The target is Hydrogenase-4 component A, from Moorellales.

Target sequence: MGKIVVTPENCTGCKACMMVCSLVHEKAASYRRSRIRIKKNEEIEEATPVVCQQCDEAPCMDVCPVEAIRRNEKNEVLLFSDECTGCQLCIEACPYDAIFFDAEKGAAFKCDLCGGEPACVTMCKLPRAIRYES

Starting binder sequence: PIIRIRKFQLPPELKERKKEIFKENSFTYEEVIRIIENASVDERVREFFKEVLEIFPSGYVIVGVDDDEDHLYVFLINAEGDFLEVEFDIRP

Here is the predicted structure of the unmutated complex.
């Protein structure tokens, strides 16, 4: 099973990962529809990628009342937005704040690892602030 | 108001995915203008941003328009994978 590993020290805050993530998932570039976010602290000029950490005991899965969050055959925790009812309990439960809400669809969404080839990792090759470990 | 333009280059690995994903997914000028007119920003800022958008060269298509509390964004790409982010700082 794979996950995205974050090295915040290497992050420049360029947001290219957010750009490419939204492009591949939403067929449009949009920072607010990206499943990875850059949290900036401008006082100390630090930026941190925020993305699903594929928790062993996924709190988001535990709280979903309609079981729209579940593991696939690779043991990856996935959120099926078409089954989501919009209660947002998973957003509150995520210890990394890595689950987001789409107000137009009325559903939550999160990183799905791009099926094992994360575009955000490919985009971030030079600084390597985000890596894929399987 | 400050306008910043940032350029990105899609890695070769993603360029083939770009052609498949984006060949039919672009915004028309009218859709972009509608989004900008609905943004919660000063009219002077909105008009200036529209003027900046009209001068982008041929060969680019708009692939995203977005906003947050502090910024208005337009994203453009060409066939070579040159990607532009036009960012307008809307903080007072």
């Amino acid at each position: 099973m794979g996950k995205i590993v974050v090295t915040p020290e290497n992050c420049t805050g360029c947001k290219a990962c957010m750009m490419v993530c939204s492009l591949v998932h939403e067929k449009a570039a949009s920072y607010r529809r990206s499943r990875i976010r850059i949290k900036k602290n401008e006082e100390i000029e630090e930026a941190t990628p925020v993305v699903c950490q594929q928790c062993d005991e996924a709190p988001c899965m535990d709280v979903c009342p309609v079981e729209a969050i579940r593991r696939n055959e690779k043991n990856e925790v996935l959120l099926f937005s078409d089954e989501c009812t919009g209660c947002q309990l998973c957003i509150e439960a995520c210890p990394y704040d890595a689950i987001f809400f789409d107000a137009e669809k009325g559903a939550a969404f999160k990183c799905d690892l791009c099926g094992g080839e994360p575009a955000c990792v490919t985009m971030c090759k030079l600084p390597r602030a985000i890596r894929y470990e399987s | 108001p400050i306008i910043r333009i940032r350029k990105f280059q899609l890695p070769p690995e993603l360029k083939e995915r770009k052609k498949e994903i984006f060949k039919e997914n672009s915004f028309t000028y009218e859709e972009v203008i509608r989004i900008i007119e609905n943004a919660s920003v000063d009219e002077r800022v909105r008009e200036f941003f529209k003027e900046v958008l009209e001068i982008f060269p041929s060969g680019y298509v708009i692939v995203g328009v977005d906003d947050d509390e502090d910024h208005l964004y337009v994203f453009l790409i060409n066939a070579e994978g040159d990607f532009l982010e036009v960012e307008f700082d809307i903080r007072p």

Every structure and every effect on binding below is a computed prediction, not a measurement.

## Round 1

Problem: Does mutating the binder with F8A, Q9E and D66L sacrifice binding strength?

Solution: Yes, predicted strength drops, and the start remains the running best. In strand 1, F8 rests on target A16 and M19, while Q9 grazes target M123. In strand 2, D66 hydrogen-bonds to target S30 and the backbone of Y31 and R32, and forms a salt bridge with R32. The variant cannot be placed reliably, perhaps because it gives up both an aromatic ring and a polar anchor.

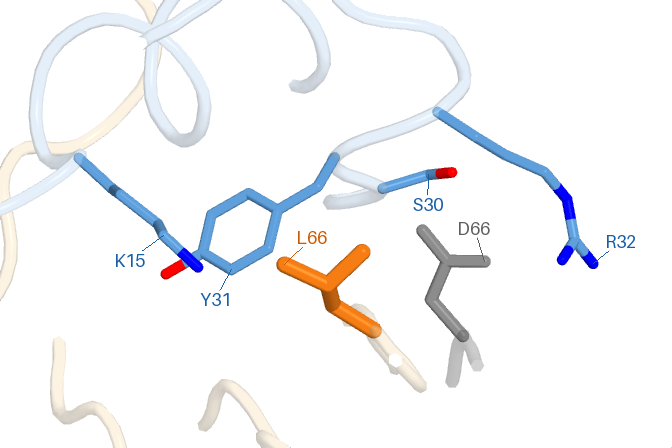
D66L, overlaid on the earlier pose, with the old side chain gray, the new one orange and target K15, S30, Y31 and R32 blue. In every panel, a dashed line is a polar contact in that particular model; the discussion ignores those that don't recur across predictions.

## Round 2

Problem: Is L14G with F27I a gain or a loss for binding?

Solution: A predicted loss. L14 in helix 1 lies against target A119 and T122, and loop residue F27 against target A28. No dependable pose emerges for the variant. Glycine removes the side chain and may loosen the helix, though either mutation could be responsible.

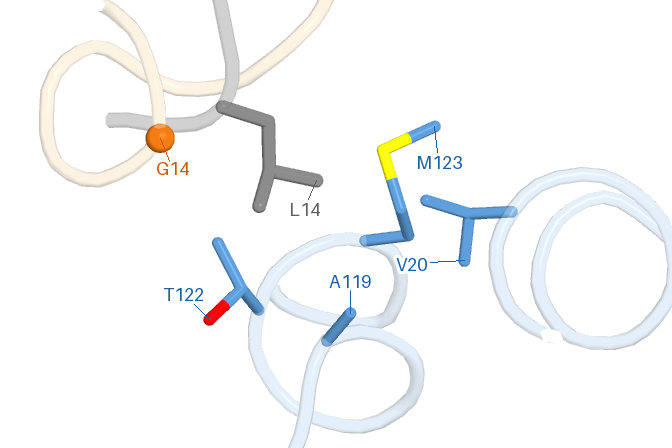
L14G beside target V20, A119, T122 and M123.

## Round 3

Problem: Is E13K with D66A worth synthesizing for tighter binding?

Solution: No, it is predicted to bind worse. E13 in helix 1 touches target T122 and pairs with target K125, while D66 pairs with target R32. Removing both acids plausibly costs those salt bridges, but the new pose is too uncertain to tell.

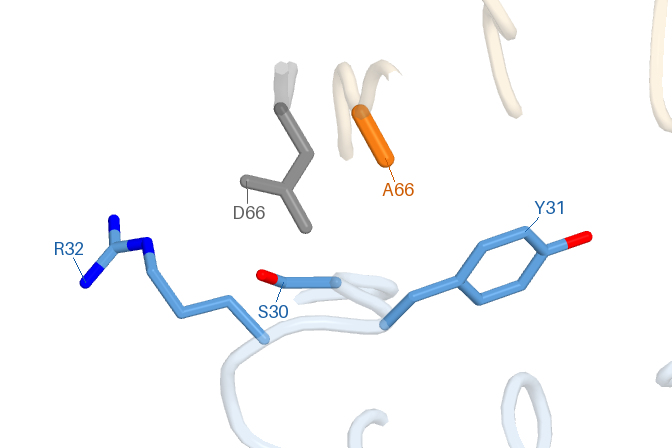
D66A beside target S30, Y31 and R32.

## Round 4

Problem: Do D66V and F83V sacrifice binding strength?

Solution: Yes, modelled strength falls. F83 in strand 4 covers target M19 and L23. Valine has less reach there, and its side chain cannot make the hydrogen bonds of D66. Without a reliable pose, both explanations are tentative.

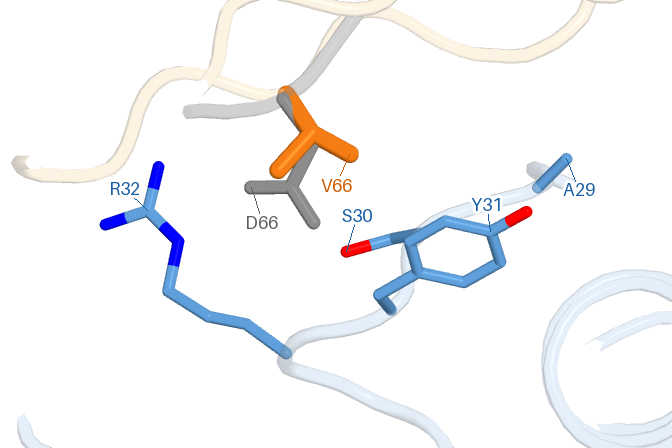
D66V beside target A29, S30, Y31 and R32.

## Round 5

Problem: Would you call the loop mutations P11K and N25S a gain or a loss?

Solution: Seemingly neither; the prediction is a wash, so neither is kept. K11 retains proline's contacts with target T122 and M123 and adds a hydrogen bond to the T122 backbone. S25 trades packing against target K27 for a bond to its backbone. Binder E20 gains a salt bridge to K27, but the links from binder R6 to target Y31 and binder E13 to target K125 disappear, possibly cancelling the gains.

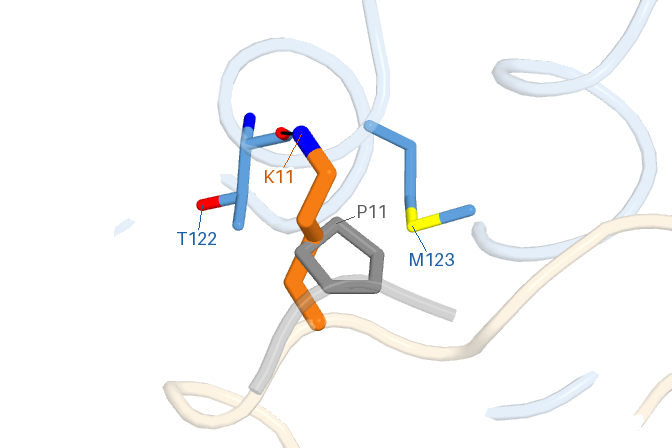
P11K beside target T122 and M123.

## Round 6

Problem: If tighter binding is the goal, is K18F with D66E worth making?

Solution: Yes, the predicted gain is large, and this becomes the running best. K18 in helix 1 has no lasting contact, whereas F18 settles onto target V20, L23 and V24, a nonpolar patch suited to its ring. E66 keeps aspartate's hydrogen bonds and adds packing against target Y31, although positions 66 and 67 lose their salt bridges to target R32. Binder L14 also reaches target V20, and binder R17 bonds to the backbone of target E117. Burying the patch probably helps, but neither mutation is tested alone.

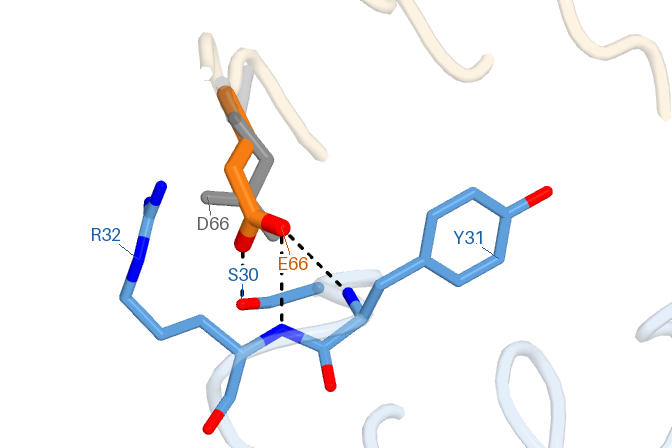
D66E beside target S30, Y31 and R32.

## Round 7

Problem: Do E13L, V63S and E66L sacrifice binding strength?

Solution: Yes, predicted binding weakens. L13 loses the salt bridge to target K125. In strand 2, V63 touches target L23 and pairs backbone to backbone with target A29, while S63 only skims them. L66 gives up the hydrogen bonds to target S30, Y31 and R32. The hold on this target loop appears to slacken.

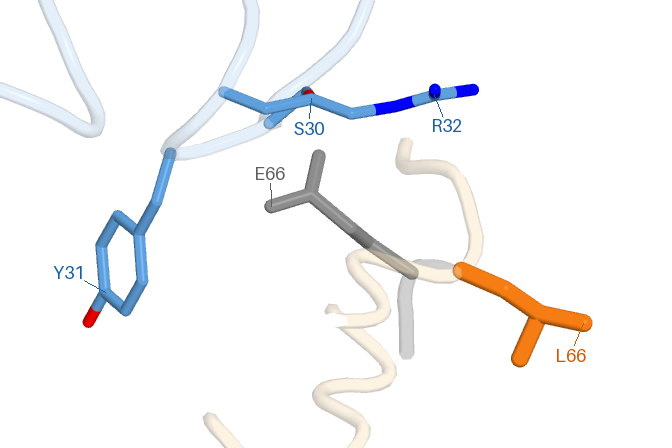
E66L beside target S30, Y31 and R32.

## Round 8

Problem: Is R6N with E66M a gain or a loss?

Solution: A large predicted loss. R6 in strand 1 hydrogen-bonds to target Y31 and the C14 backbone, but the shorter N6 makes no stable contact. M66 still lies along target S30, Y31 and R32, without hydrogen bonds. Packing alone may be a poor substitute for these polar links.

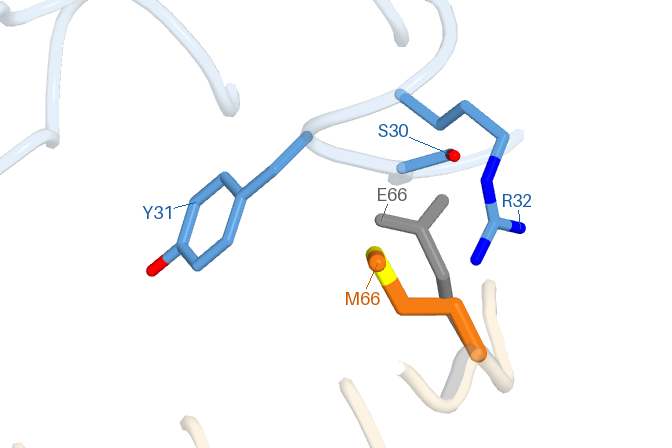
E66M beside target S30, Y31 and R32.

## Round 9

Problem: Is a variant with I21W, D67E and F83I worth synthesizing?

Solution: No, it is expected to bind worse. In helix 1, W21 meets the same target residues as isoleucine, L23 and K27. In strand 2, E67 loses the backbone hydrogen bond to target R32. I83 keeps target M19 but releases L23 and A29. Binder L14 and R17 also lose their links to target V20 and E117, hinting that the helix shifts.

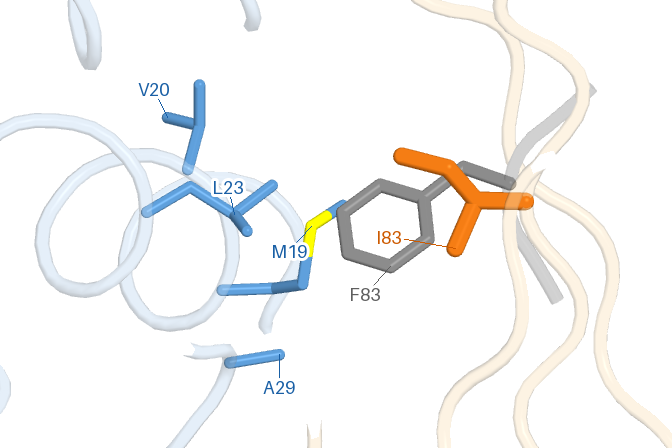
F83I beside target M19, V20, L23 and A29.

## Round 10

Problem: Do F18V and D68E cost binding strength?

Solution: Yes, computed strength declines. Of target V20, L23 and V24, the smaller V18 holds only L23. Loop position 68 merely brushes the target with either acid, so poorer coverage of the patch is the likelier cause. Binder F8 and E85 also lose packing against target C14 and Y31, respectively.

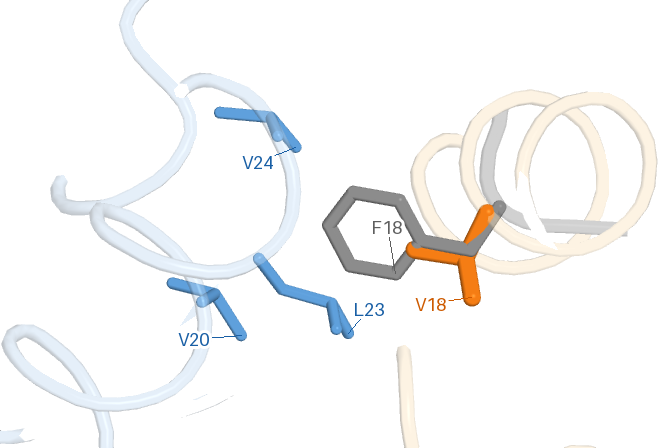
F18V beside target V20, L23 and V24.

## Round 11

Problem: In your view, do R6Y and R17F bring a gain or a loss?

Solution: A large loss, by prediction. Y6 makes neither of arginine's hydrogen bonds to target C14 and Y31. In helix 1, F17 stays against target V24 but cannot bond to the E117 backbone, and binder L14 leaves target V20. Rings seem ill suited to replacing these long, flexible hydrogen-bond donors.

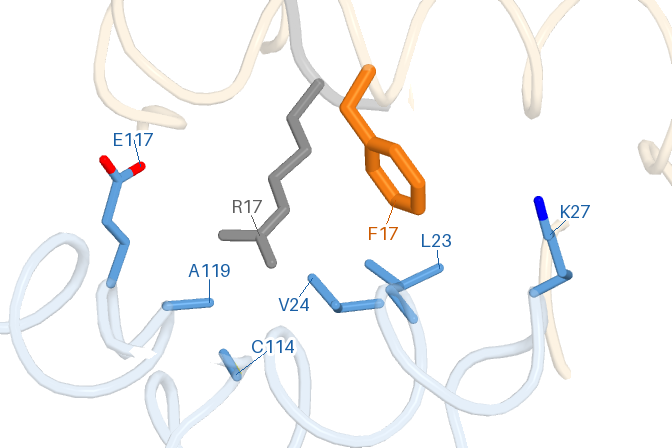
R17F with nearby target residues, including V24 and E117.

## Round 12

Problem: For tighter binding, are E16K, R17K and E66D worth making together?

Solution: No, predicted binding is worse. Position 16 in helix 1 has no steady contact either way. K17 loses the bond to target E117 and scarcely reaches V24. D66 keeps its hydrogen bonds but stops packing against target Y31. Binder D66 and D67 regain salt bridges to target R32, apparently too little to compensate.

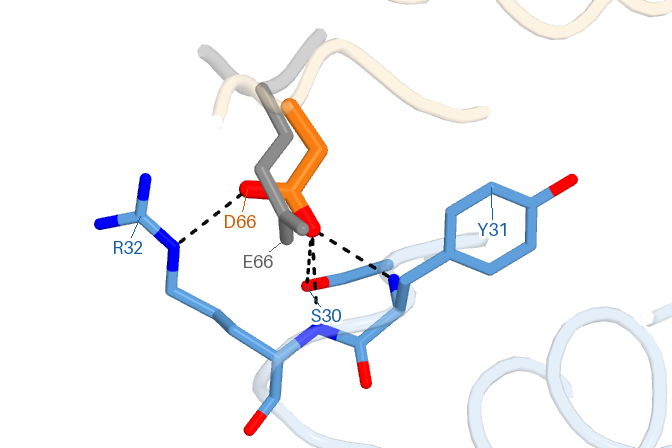
E66D beside target S30, Y31 and R32.

## Round 13

Problem: Do E13K, F49M and F83L sacrifice binding strength?

Solution: No, predicted strength improves, and all three join the running best. K13 loses the salt bridge to target K125 and only grazes E117 and T122. Position 49 in helix 3 stays out of contact, and L83 keeps target M19 while giving up L23 and A29. These contact changes do not explain the gain.

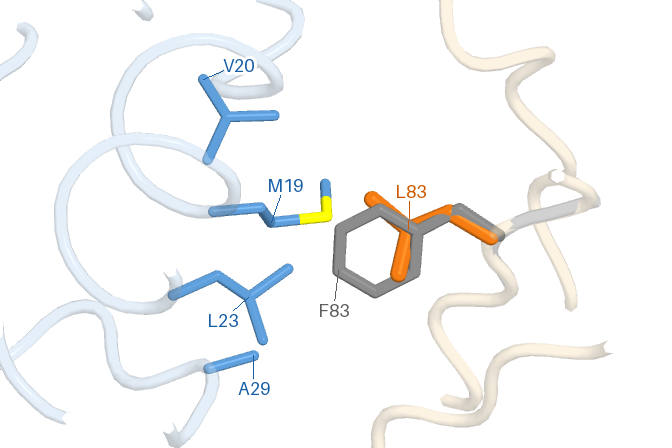
F83L beside target M19, V20, L23 and A29.

## Round 14

Problem: Is R6K with I33M a gain or a loss?

Solution: Neither, as modelled, and the running best stands. K6 loses arginine's hydrogen bonds and only brushes target G13 and C14, while position 33 in helix 2 stays off the interface. Those bonds therefore look dispensable here. Given the asparagine and tyrosine variants, positive charge may matter more at position 6.

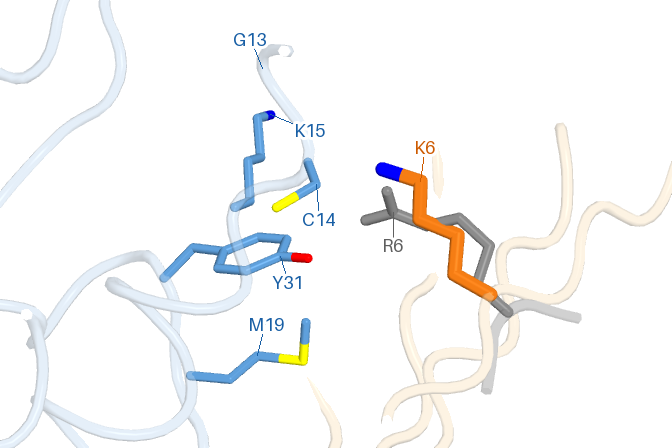
R6K with nearby target residues, including G13, C14 and Y31.

## Round 15

Problem: Does F18V with V63F merit synthesis as a tighter binder?

Solution: No, weaker binding is predicted. V18 hardly reaches target L23, leaving the patch that F18 covers. F63 lies on target A28 and A29 but loses valine's backbone pairing with A29 and its contact with L23. Binder Y73 gains a hydrogen bond to target K15, yet binder F8, R17 and F22 all shed contacts. Extra bulk at 63 seemingly cannot replace the ring at 18.

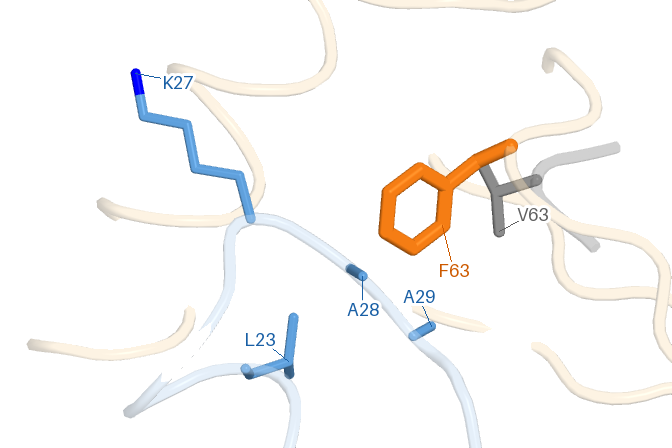
V63F beside target L23, K27, A28 and A29, with the old binder overlaid on the new pose.

## Round 16

Problem: Do E66L and L83F sacrifice binding strength?

Solution: Yes, predicted strength falls sharply. In the running best, E66 hydrogen-bonds to the target loop from S30 to R32 and now also forms a salt bridge with R32; L66 does neither. F83 regains target L23, while binder F8 and R17 lose their links to target C14 and E117. Since earlier running bests carry F83, leucine at 66 is the stronger suspect.

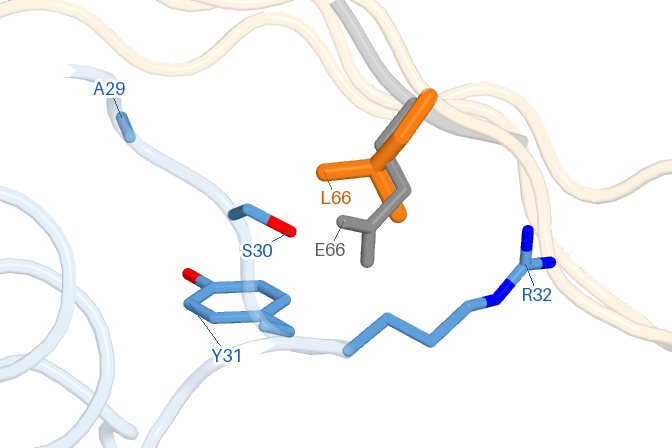
E66L beside target A29, S30, Y31 and R32.

## Round 17

Problem: Would you judge I2P, G59Q and E85D a gain or a loss?

Solution: A predicted wash, so none is carried forward. Loop positions 2 and 59 have no lasting target contact before or after. In strand 4, D85 preserves glutamate's contact with target M19 and hydrogen bond to Y31, and also packs against that tyrosine. Binder E66 loses packing against target R32. Either acid appears adequate at 85.

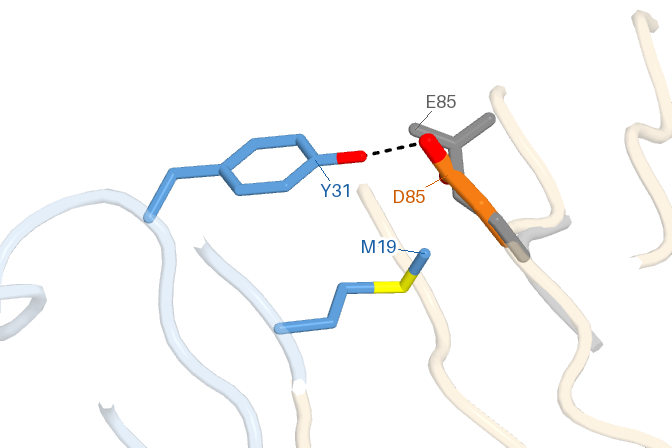
E85D beside target M19 and Y31.

## Round 18

Problem: Is a variant with L10M, I21V and D68E worth synthesizing?

Solution: No, it is expected to bind less well. Loop residue L10 sits against target M123, which M10 only skims. V21 still meets target K27, E68 just brushes target Y31, and binder F22 loses target L23. Looser nonpolar packing may account for the decline.

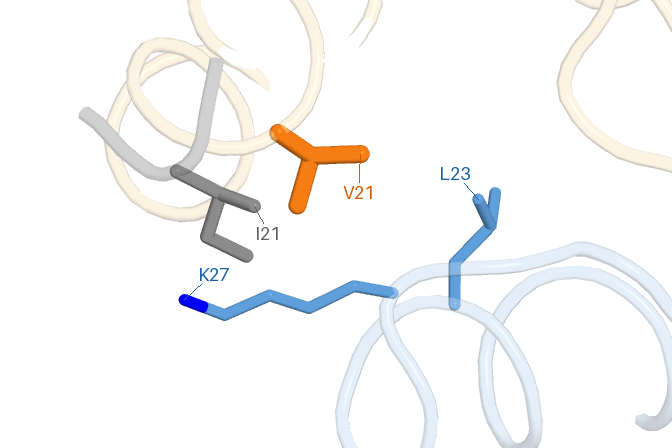
I21V beside target L23 and K27, with the old binder overlaid on the new pose.

## Round 19

Problem: Do F22S and G64P sacrifice binding strength?

Solution: Yes, the predicted loss is large. F22 in helix 1 leans on target L23, and G64 in strand 2 grazes target A29. The variant has no trustworthy pose. Serine removes a nonpolar ring, and proline may distort the strand beside the backbone pairing of binder V63.

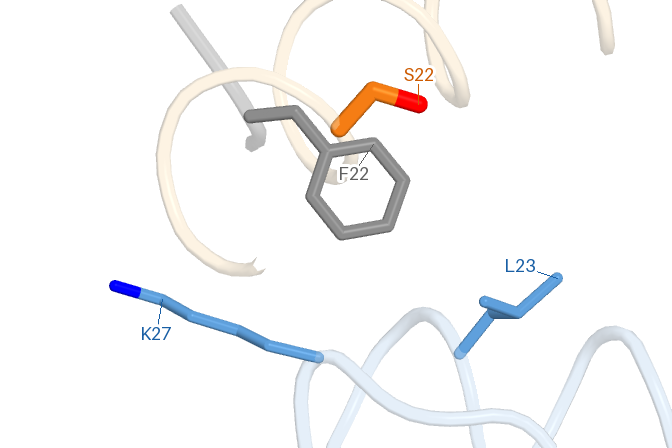
F22S beside target L23 and K27, with the variant overlaid on the earlier pose.

## What the target favors

The overall best comes from round 13. It carries E13K, K18F, F49M, D66E and F83L, has a confidently modelled interface, and is predicted to bind far better than the start.

Final binder sequence: PIIRIRKFQLPPKLKERFKEIFKENSFTYEEVIRIIENASVDERVREFMKEVLEIFPSGYVIVGVEDDEDHLYVFLINAEGDLLEVEFDIRP

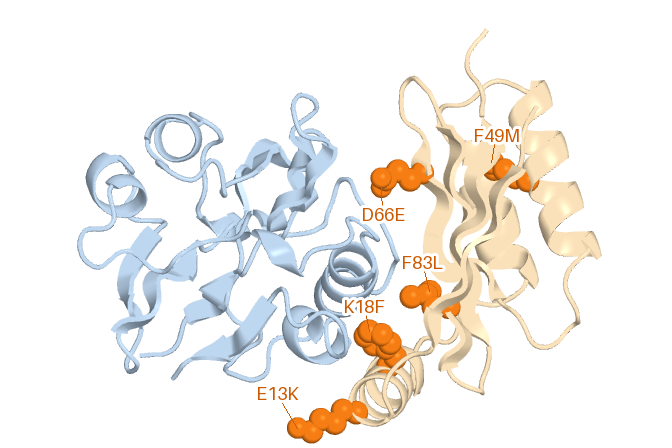
The final complex, with the target pale blue, the binder pale orange and side chains that differ from the start as orange spheres.

The predictions favor nonpolar coverage of the target's helices. Binder F18 spans target V20, L23 and V24, supported by binder L14 and F22. Binder F8, F75 and L83 meet target M19, while binder L10, P11 and L14 cover the area around target T122 and M123. A large ring seems preferable at 18, whereas leucine suffices at 83.

Along the target loop from A29 to R32, the predictions favor hydrogen-bonding partners: the backbones of binder V63 and D67, an acid at 66, probably glutamate, and either acid at 85. Elsewhere on the binder, they lean toward arginine at 17 and a long, positive side chain at 6.

They disfavor nonpolar residues at binder position 66, small side chains at 8, 14, 18 or 22, and disruption of strand 2 around 63 and 64. Because every round combines mutations, each preference for a single position remains an inference.